The target was a CHRD domain-containing protein from Bacillales.

Target sequence: MSTFKATLRGSHEVPPVRTNATGNAKFHYHKERRQLKFELTVCNISRVTQADIHLGRSGENGPVVAVLFGPSKFGITVKRGVVSGVLRACDLVGPLRGKTIYDLVCQIREGNTYVNVHTVRHPDGAIRGQIRRCK

Starting minibinder sequence: MKLLYILKSLNRSLEFENPELPPNKEEFKEMVLDLIKNVFFKNEKNPKLLKAEVKGGHYELFFEVDSGKYKITVDYDGEKMTFSGEKL

Predicted structure:
Amino acid sequence: MSTFKATLRGSHEVPPVRTNATGNAKFHYHKERRQLKFELTVCNISRVTQADIHLGRSGENGPVVAVLFGPSKFGITVKRGVVSGVLRACDLVGPLRGKTIYDLVCQIREGNTYVNVHTVRHPDGAIRGQIRRCK
Amino acid sequence: MKLLYILKSLNRSLEFENPELPPNKEEFKEMVLDLIKNVFFKNEKNPKLLKAEVKGGHYELFFEVDSGKYKITVDYDGEKMTFSGEKL
Repeated sequence: MSTFKATLRGSHEVPPVRTNATGNAKFHYHKERRQLKFELTVCNISRVTQADIHLGRSGENGPVVAVLFGPSKFGITVKRGVVSGVLRACDLVGPLRGKTIYDLVCQIREGNTYVNVHTVRHPDGAIRGQIRRCK
Repeated sequence: MKLLYILKSLNRSLEFENPELPPNKEEFKEMVLDLIKNVFFKNEKNPKLLKAEVKGGHYELFFEVDSGKYKITVDYDGEKMTFSGEKL
């Protein structure tokens, strides 16, 4: 019973980004399968090059720990885009490389992770949202 | 049967609404191949495109990677583009 969400806005970037782009992410932890299912939706965004999970508290920038989409050299411009998938231990990078999905979920539960979406214009991030427990 | 179906599926899917696509065919092909390699096969080295079949806005791309052979399906109807994959 572990579901998480993130609301992505340009105003959540550090420093803030002015944009009409928006997004949301949903996560579901399957403890027995050692998997974190995800769905990321983005709207009104130009030339997306990557979407990922970073370590970091609200207001802080930190390293990538998992990639949700990309990299895409050309960058994808969409009115609406959806990427769905499953993260497993082998998908973990940076400080979580060699760790477990449980370790990532512990960071999520501690409020120490955010979803970030990178674009050609904003390579450090265009929209961002802290990952929080649902209810 | 459900288990075999699940094990045959790649654990990623993509859907784009009103994408802006490269206007020439070669750039479009390169974009699609880039997405497939980096989204579906990012944990694989040197994925090889074996064959491509095209029928209107329906594409079937056959790849060989270290973990086996896969079919990636891309559908585009002028408004929505979708990607899915299955192990052969």

All structures and effects on binding described here were computed, not measured.

The first mutant, L14F/P19Y/M31H, was predicted to bind far worse than the starting design, which remained the incumbent. Binder L14, on the first strand, had rested against target F69 and V83, and M31, on the second helix, against target I76. Loop residue P19 had only grazed target T77 and V78. The mutant could not be placed reliably on the target. Extra bulk at 14 or polarity at 31 may have spoiled the hydrophobic fit, but neither was tested alone.

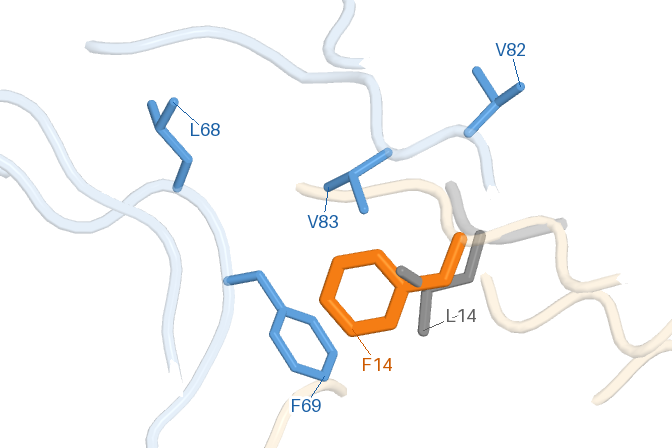
Binder L14F beside target L68, F69, V82 and V83, with the old side chain in gray, the new one in orange and target residues in blue. Throughout, dashed lines are the polar contacts of just the one model drawn; the discussion ignores those that don't recur across predictions.

With N11S/L35Q/N38Y, the binder ranked far below the incumbent in predicted binding. Binder N11 had made a backbone hydrogen bond with target V86. On the second helix, L35 had covered target F69 and I76, while N38 lay against target G70 and P71 and hydrogen-bonded to the P71 backbone. No dependable complex emerged. A polar glutamine facing two hydrophobic side chains was one plausible cause.

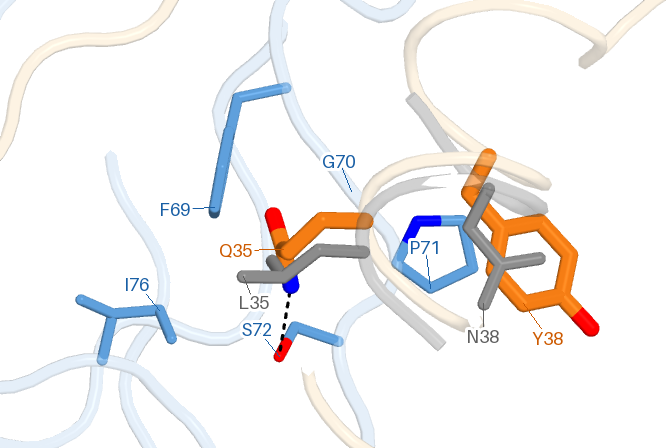
Binder L35Q and N38Y near target F69, G70, P71, S72 and I76.

Predicted binding after N38V improved, and this mutant became the incumbent. The valine gave up the hydrogen bond to target P71 and settled against target F69 and G70, suggesting that a compact nonpolar group suited this spot better than an amide. Along the same helix, binder E30 gained contact with target F74, and D34 a hydrogen bond to target S72. There were apparent costs too: binder N11 lost its backbone bond to target V86, and R12 left target F38 and sat near the like-charged target R88.

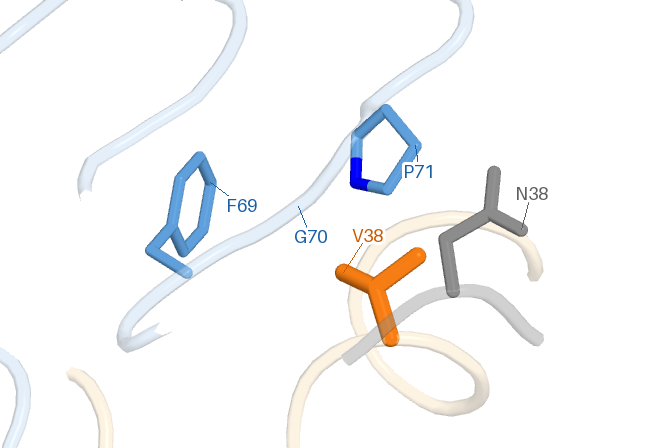
Binder N38V alongside target F69, G70 and P71.

In the computational screen, E30T/M31I/D34E was predicted to weaken binding greatly relative to the N38V incumbent. All three positions lay on the second helix. T30 lost the glutamate's contact with target F74, and I31 only brushed target I76, where methionine had reached both F74 and I76. E34 kept the hydrogen bonds to target S72 and K73 but also came off F74. Uncovering that aromatic ring probably contributed to the drop.

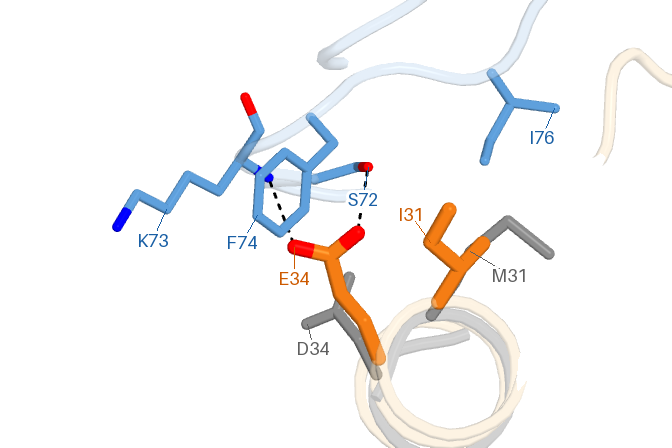
Binder D34E and M31I with target S72, K73, F74 and I76.

Given L14V/L35F/N43K, the binder was expected to bind much worse than the incumbent. Binder L14 had touched target V83, L35 had sat on target F69 and I76, and loop residue N43 had hydrogen-bonded to target D91. Lysine could in principle pair with that aspartate, but there was no trustworthy structure to show it. Shortening one leucine while enlarging the other may have upset the fit.

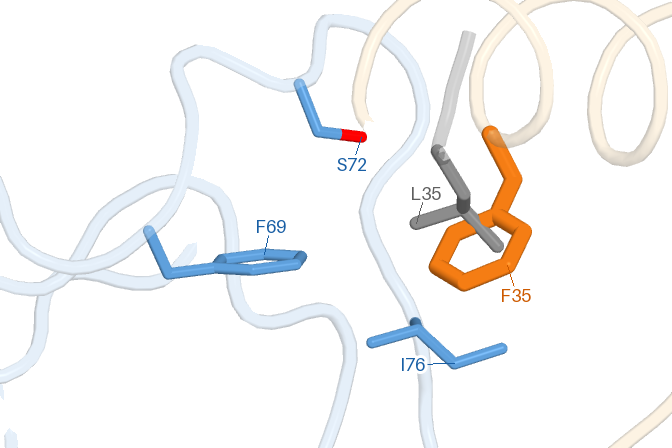
Binder L35F next to target F69, S72 and I76.

With M31Q/D34E/V38D, the binder fell far below the incumbent in the predictions. The original helix residues had covered a target stretch including F69, G70, S72, K73, F74 and I76, and the mutant's position on the target was uncertain. Aspartate at 38 put a charge where valine had met target F69, and glutamine made position 31 more polar. Both groups are costly to strip of water, so either could have hurt.

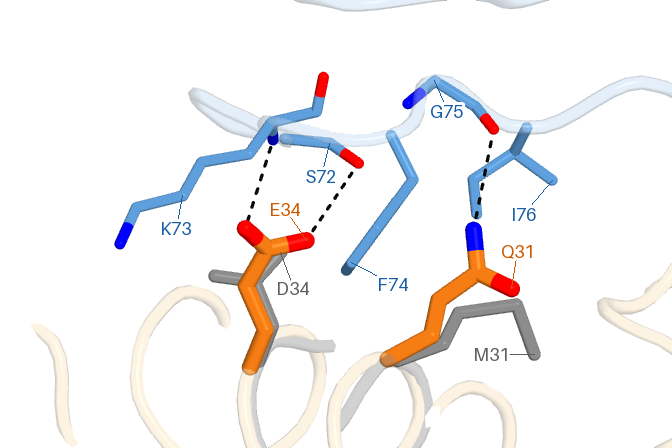
Binder D34E and M31Q along the target segment from S72 to I76.

Computed binding after E53K was essentially unchanged, and the mutation was not kept. Position 53 lay on the binder's second strand, where neither glutamate nor lysine made any consistent contact with the target. That presumably explained why even a charge reversal mattered so little.

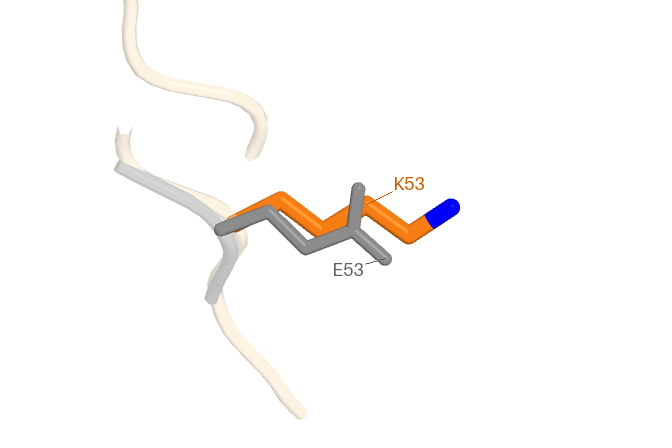
Binder E53K, with no target residue near enough to be drawn.

N43D was predicted to weaken binding sharply. The binder's asparagine had hydrogen-bonded to target D91, whereas aspartate put a negative charge beside that carboxylate. Because the two side chains are nearly the same shape, the likely cause was the exchange of a hydrogen bond donor for a repelling charge. Binder E15 gained contact with target V82 and R12 moved away from target R88, but these did not compensate.

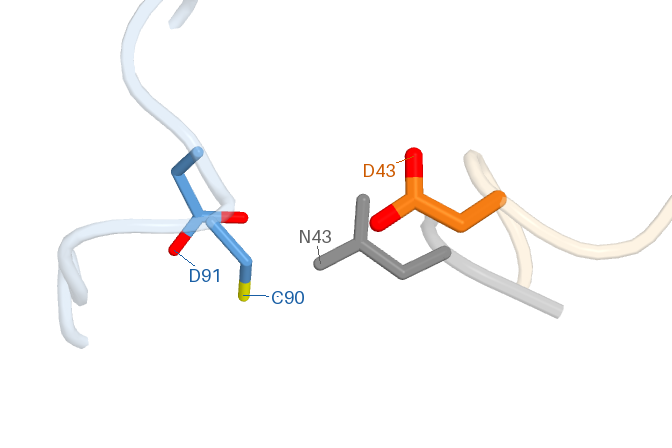
Binder N43D beside target C90 and D91.

Given N18S/M31A/V39F, the binder was expected to bind about as well as the incumbent, which stayed in place. Loop residue S18 lost the asparagine's contact with target K79 and only skimmed T77. A31 kept target F74 but not I76, and F39, on the second helix, found no stable partner where valine had touched target F69. Binder E30 also left target F74. Although R12 moved clear of target R88, the contacts did not really explain the even result.

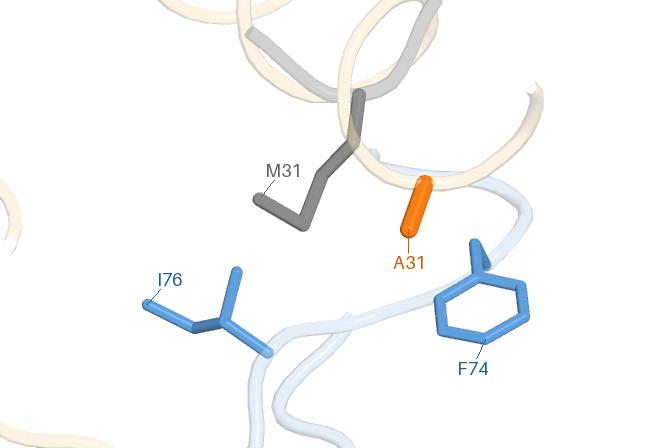
Binder M31A shown with target F74 and I76.

With M31A alone, predicted binding ranked far below the incumbent's. Methionine had spanned target F74 and I76, and the alanine mutant gave no convincing bound arrangement. Lost hydrophobic contact was the simplest reading. Yet the same alanine had just been tolerated alongside N18S/V39F, so what position 31 needed apparently depended on the rest of the binder.

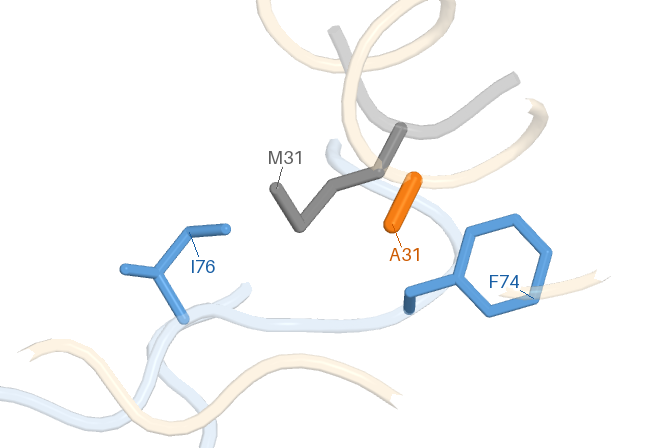
Binder M31A near target F74 and I76.

Modelled binding after M31F was reduced, though less severely than with alanine alone. The phenylalanine held on to target I76 but lost F74, and a salt bridge between binder K42 and target D91 also disappeared. Being hydrophobic was evidently not enough here, and the rigid ring may have fitted this part of the target less well than the flexible methionine.

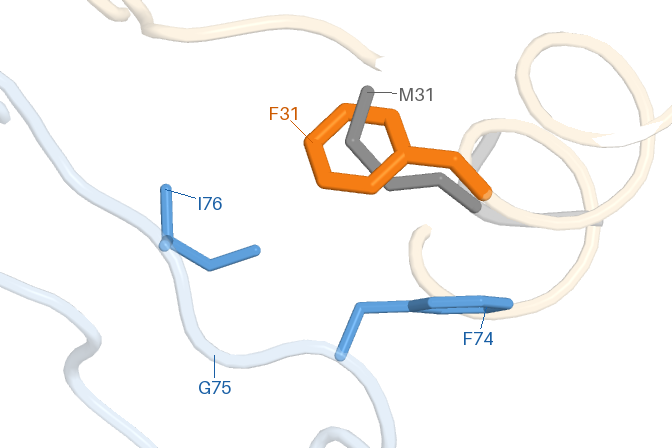
Binder M31F with target F74, G75 and I76.

In the screen, D34N was predicted to leave binding about the same, so the aspartate stayed. Asparagine preserved the hydrogen bond to target S72 and the contact with F74, while dropping the interactions with target K73. This suggested that neither a negative charge at binder position 34 nor the bond to the K73 backbone was essential.

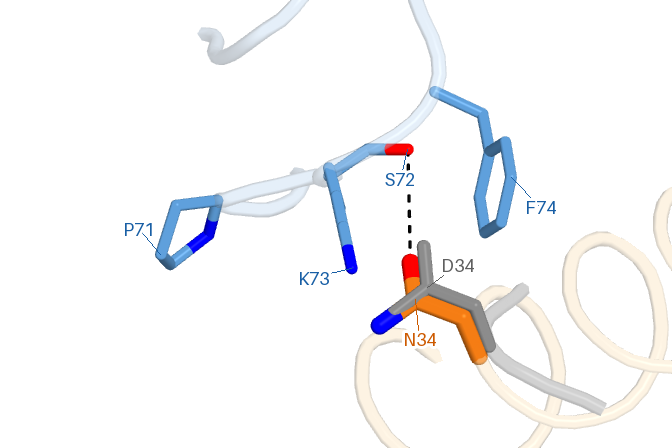
Binder D34N beside target P71, S72, K73 and F74.

Given R12W/L14F/E15Q, the binder was expected to bind far more weakly. In the loop before the first strand, tryptophan removed the charge conflict with target R88 and lay against target F38, L68, G85 and L87. F14 still met target V83, and Q15 kept the backbone bond to target V82. On the helix, however, binder M31, D34 and V39 lost target I76, F74 and F69 respectively, although E27 picked up F74. Added bulk around the strand may have shifted the helix, outweighing the new contacts.

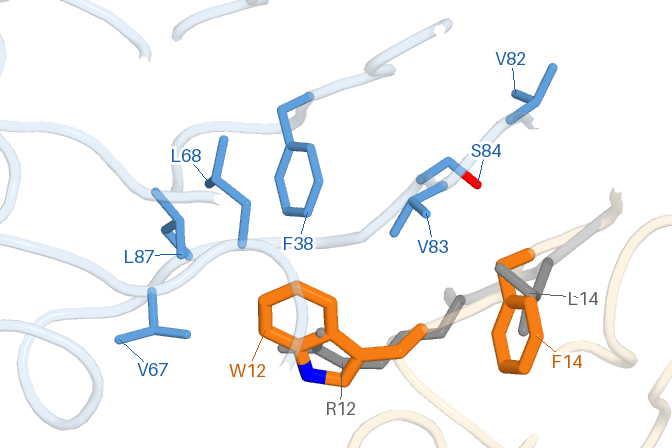
Binder R12W and L14F among target F38, V67, L68, V82, V83, S84 and L87.

With L14M/N18D/M31A, the binder placed far behind the incumbent in computed binding. M14 reached target F69 as well as V83, but D18 only grazed target T77, V78 and K79, and A31 lost target I76 and scarcely met F74. Binder V39 also came off target F69, and S13 lost a hydrogen bond to target S84. The result resembled that of M31A alone, so it said little about the other two mutations.

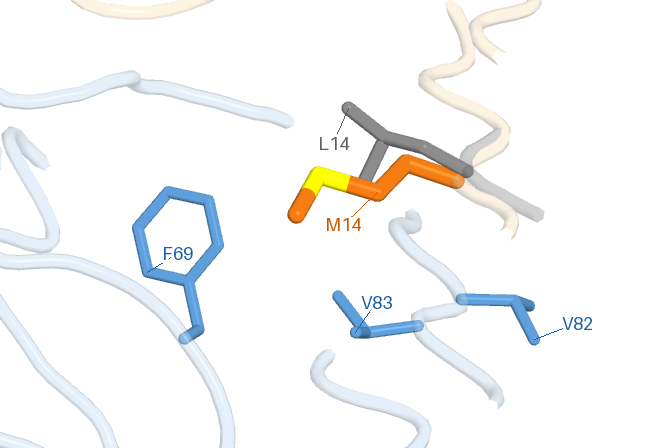
Binder L14M next to target F69, V82 and V83.

Predicted binding after F16W dropped steeply. Binder F16, on the first strand, had nestled against target I76 and V78, and with tryptophan there was no reliable model of the complex. Since the side chain remained aromatic and largely nonpolar, the likeliest problem was that its larger ring system did not fit.

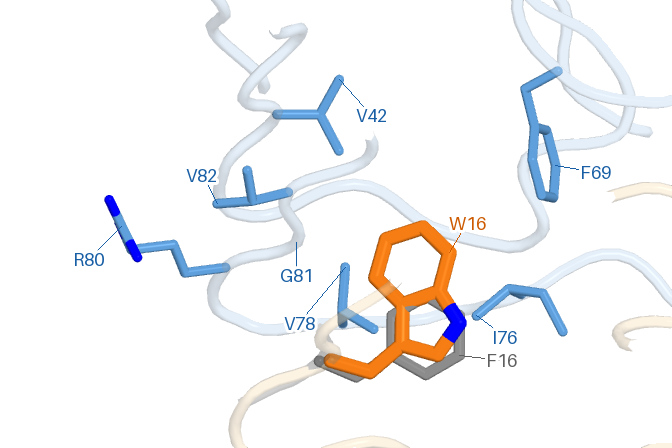
Binder F16W among target V42, F69, I76, V78, R80, G81 and V82.

F16Y was also predicted to weaken binding greatly. Tyrosine still touched target I76 and V78, but binder N18 lost target K79 and D34 no longer rested on target K73. New contacts from binder R12 to target F38 and V67, and from P22 to target F74, did not make up the difference. The only chemical addition was a hydroxyl, which suggested a snug, nonpolar site with little tolerance for it.

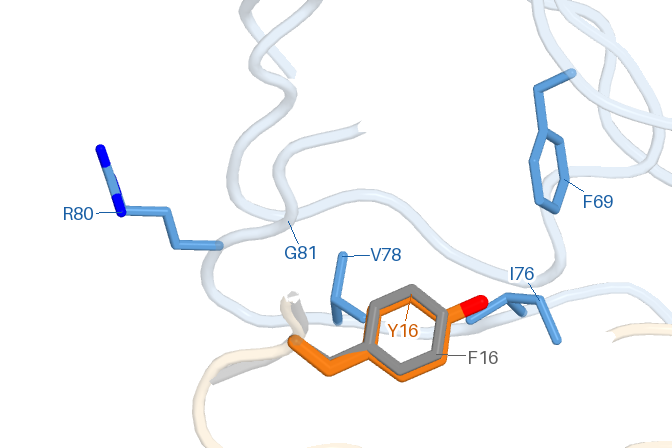
Binder F16Y with target F69, I76, V78, R80 and G81.

Given S13A/L14R/F16L, the binder was expected to bind much less well. All three mutations fell on the strand that had paired with the target, and no credible docked structure resulted. Alanine removed the hydroxyl that had bonded to target S84, arginine brought a charge to the position facing target V83, and leucine replaced the ring that had met target I76 and V78. Any of these could have contributed.

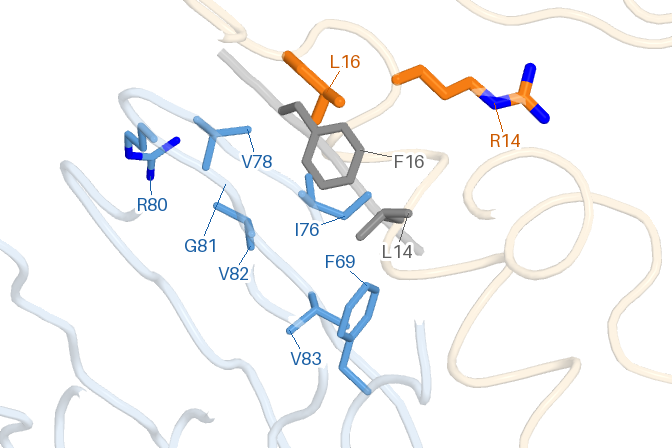
Binder F16L and L14R near target F69, I76, V78 and V83.

With E20H/M31V/V39F, the binder ranked far above the incumbent in predicted binding and replaced it, carrying N38V along. Loop residue H20 kept the glutamate's backbone bond and contact with target T77, and V31 retained target F74 but not I76. F39 reached both target F69 and V83, where valine had met only F69. Binder V38 gained target P71 and R12 moved away from target R88, while L35 lost target I76 and S13 its side-chain bond to target S84. Better hydrophobic filling by F39 was an attractive explanation, but it had made no lasting contact in N18S/M31A/V39F, so the credit belonged to the combination.

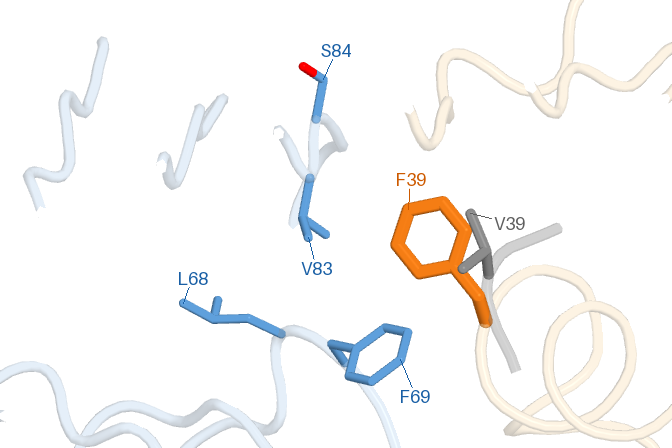
Binder V39F beside target L68, F69, V83 and S84.

Computed binding after S13F/K42F/N43P was far weaker than that of the new incumbent. F13 kept the backbone bond to target S84 and added nothing with its ring. In the loop after the second helix, F42 traded a salt bridge with target D91 for contact with P71, and P43 lost the hydrogen bond to D91. Binder R12 also lost its bond to the target V86 backbone. Leaving D91 without these partners probably hurt, in line with N43D.

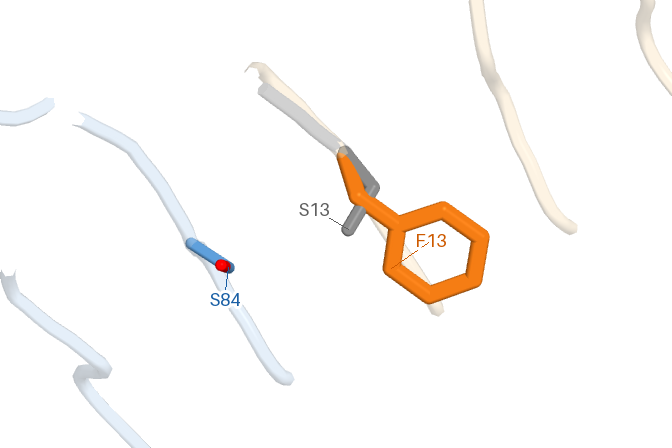
Binder S13F next to target S84.

The best design overall was therefore E20H/M31V/N38V/V39F, which was predicted to bind far better than the starting design and had a confidently modelled interface.

Final sequence: MKLLYILKSLNRSLEFENPHLPPNKEEFKEVVLDLIKVFFFKNEKNPKLLKAEVKGGHYELFFEVDSGKYKITVDYDGEKMTFSGEKL

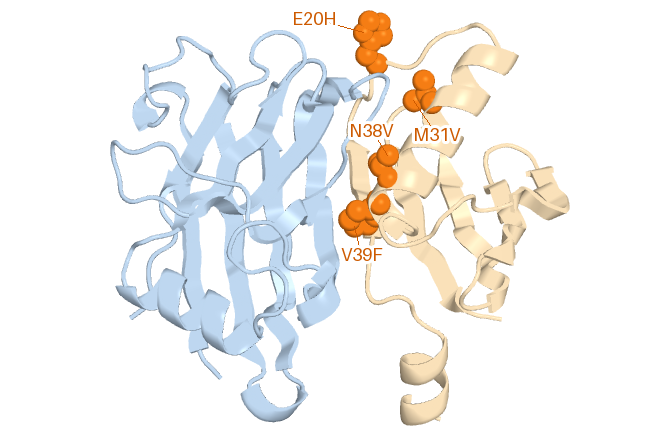
The whole final complex, with the target in pale blue, the binder in pale orange and the side chains of E20H/M31V/N38V/V39F as orange spheres.

Taken together, the predictions favored a binder that paired a strand with the target, using the backbones of S13, E15 and E17 against target S84, V82 and K79/R80, extended by residue 20 against target T77. Along that strand they favored leucine at 14, facing target F69 and V83, and phenylalanine at 16, facing target I76 and V78. Tryptophan and tyrosine were both substitutions to avoid at 16, whereas the case for L14 rested only on combined mutations.

On the second helix, the predictions favored nonpolar side chains over target F69 and its neighbors: leucine at 35, a compact valine at 38 and, together with H20 and V31, phenylalanine at 39. Binder positions 30, 31 and 34 covered target F74, with aspartate or asparagine at 34 also bonding to target S72. Position 31 depended on context, since valine served in the best combination while alanine or phenylalanine alone did worse than methionine. Finally, the predictions favored a positive charge at binder 42 and a hydrogen bond donor at 43 facing target D91, with no acidic side chain at 43 and no new polar or charged groups on the hydrophobic patch.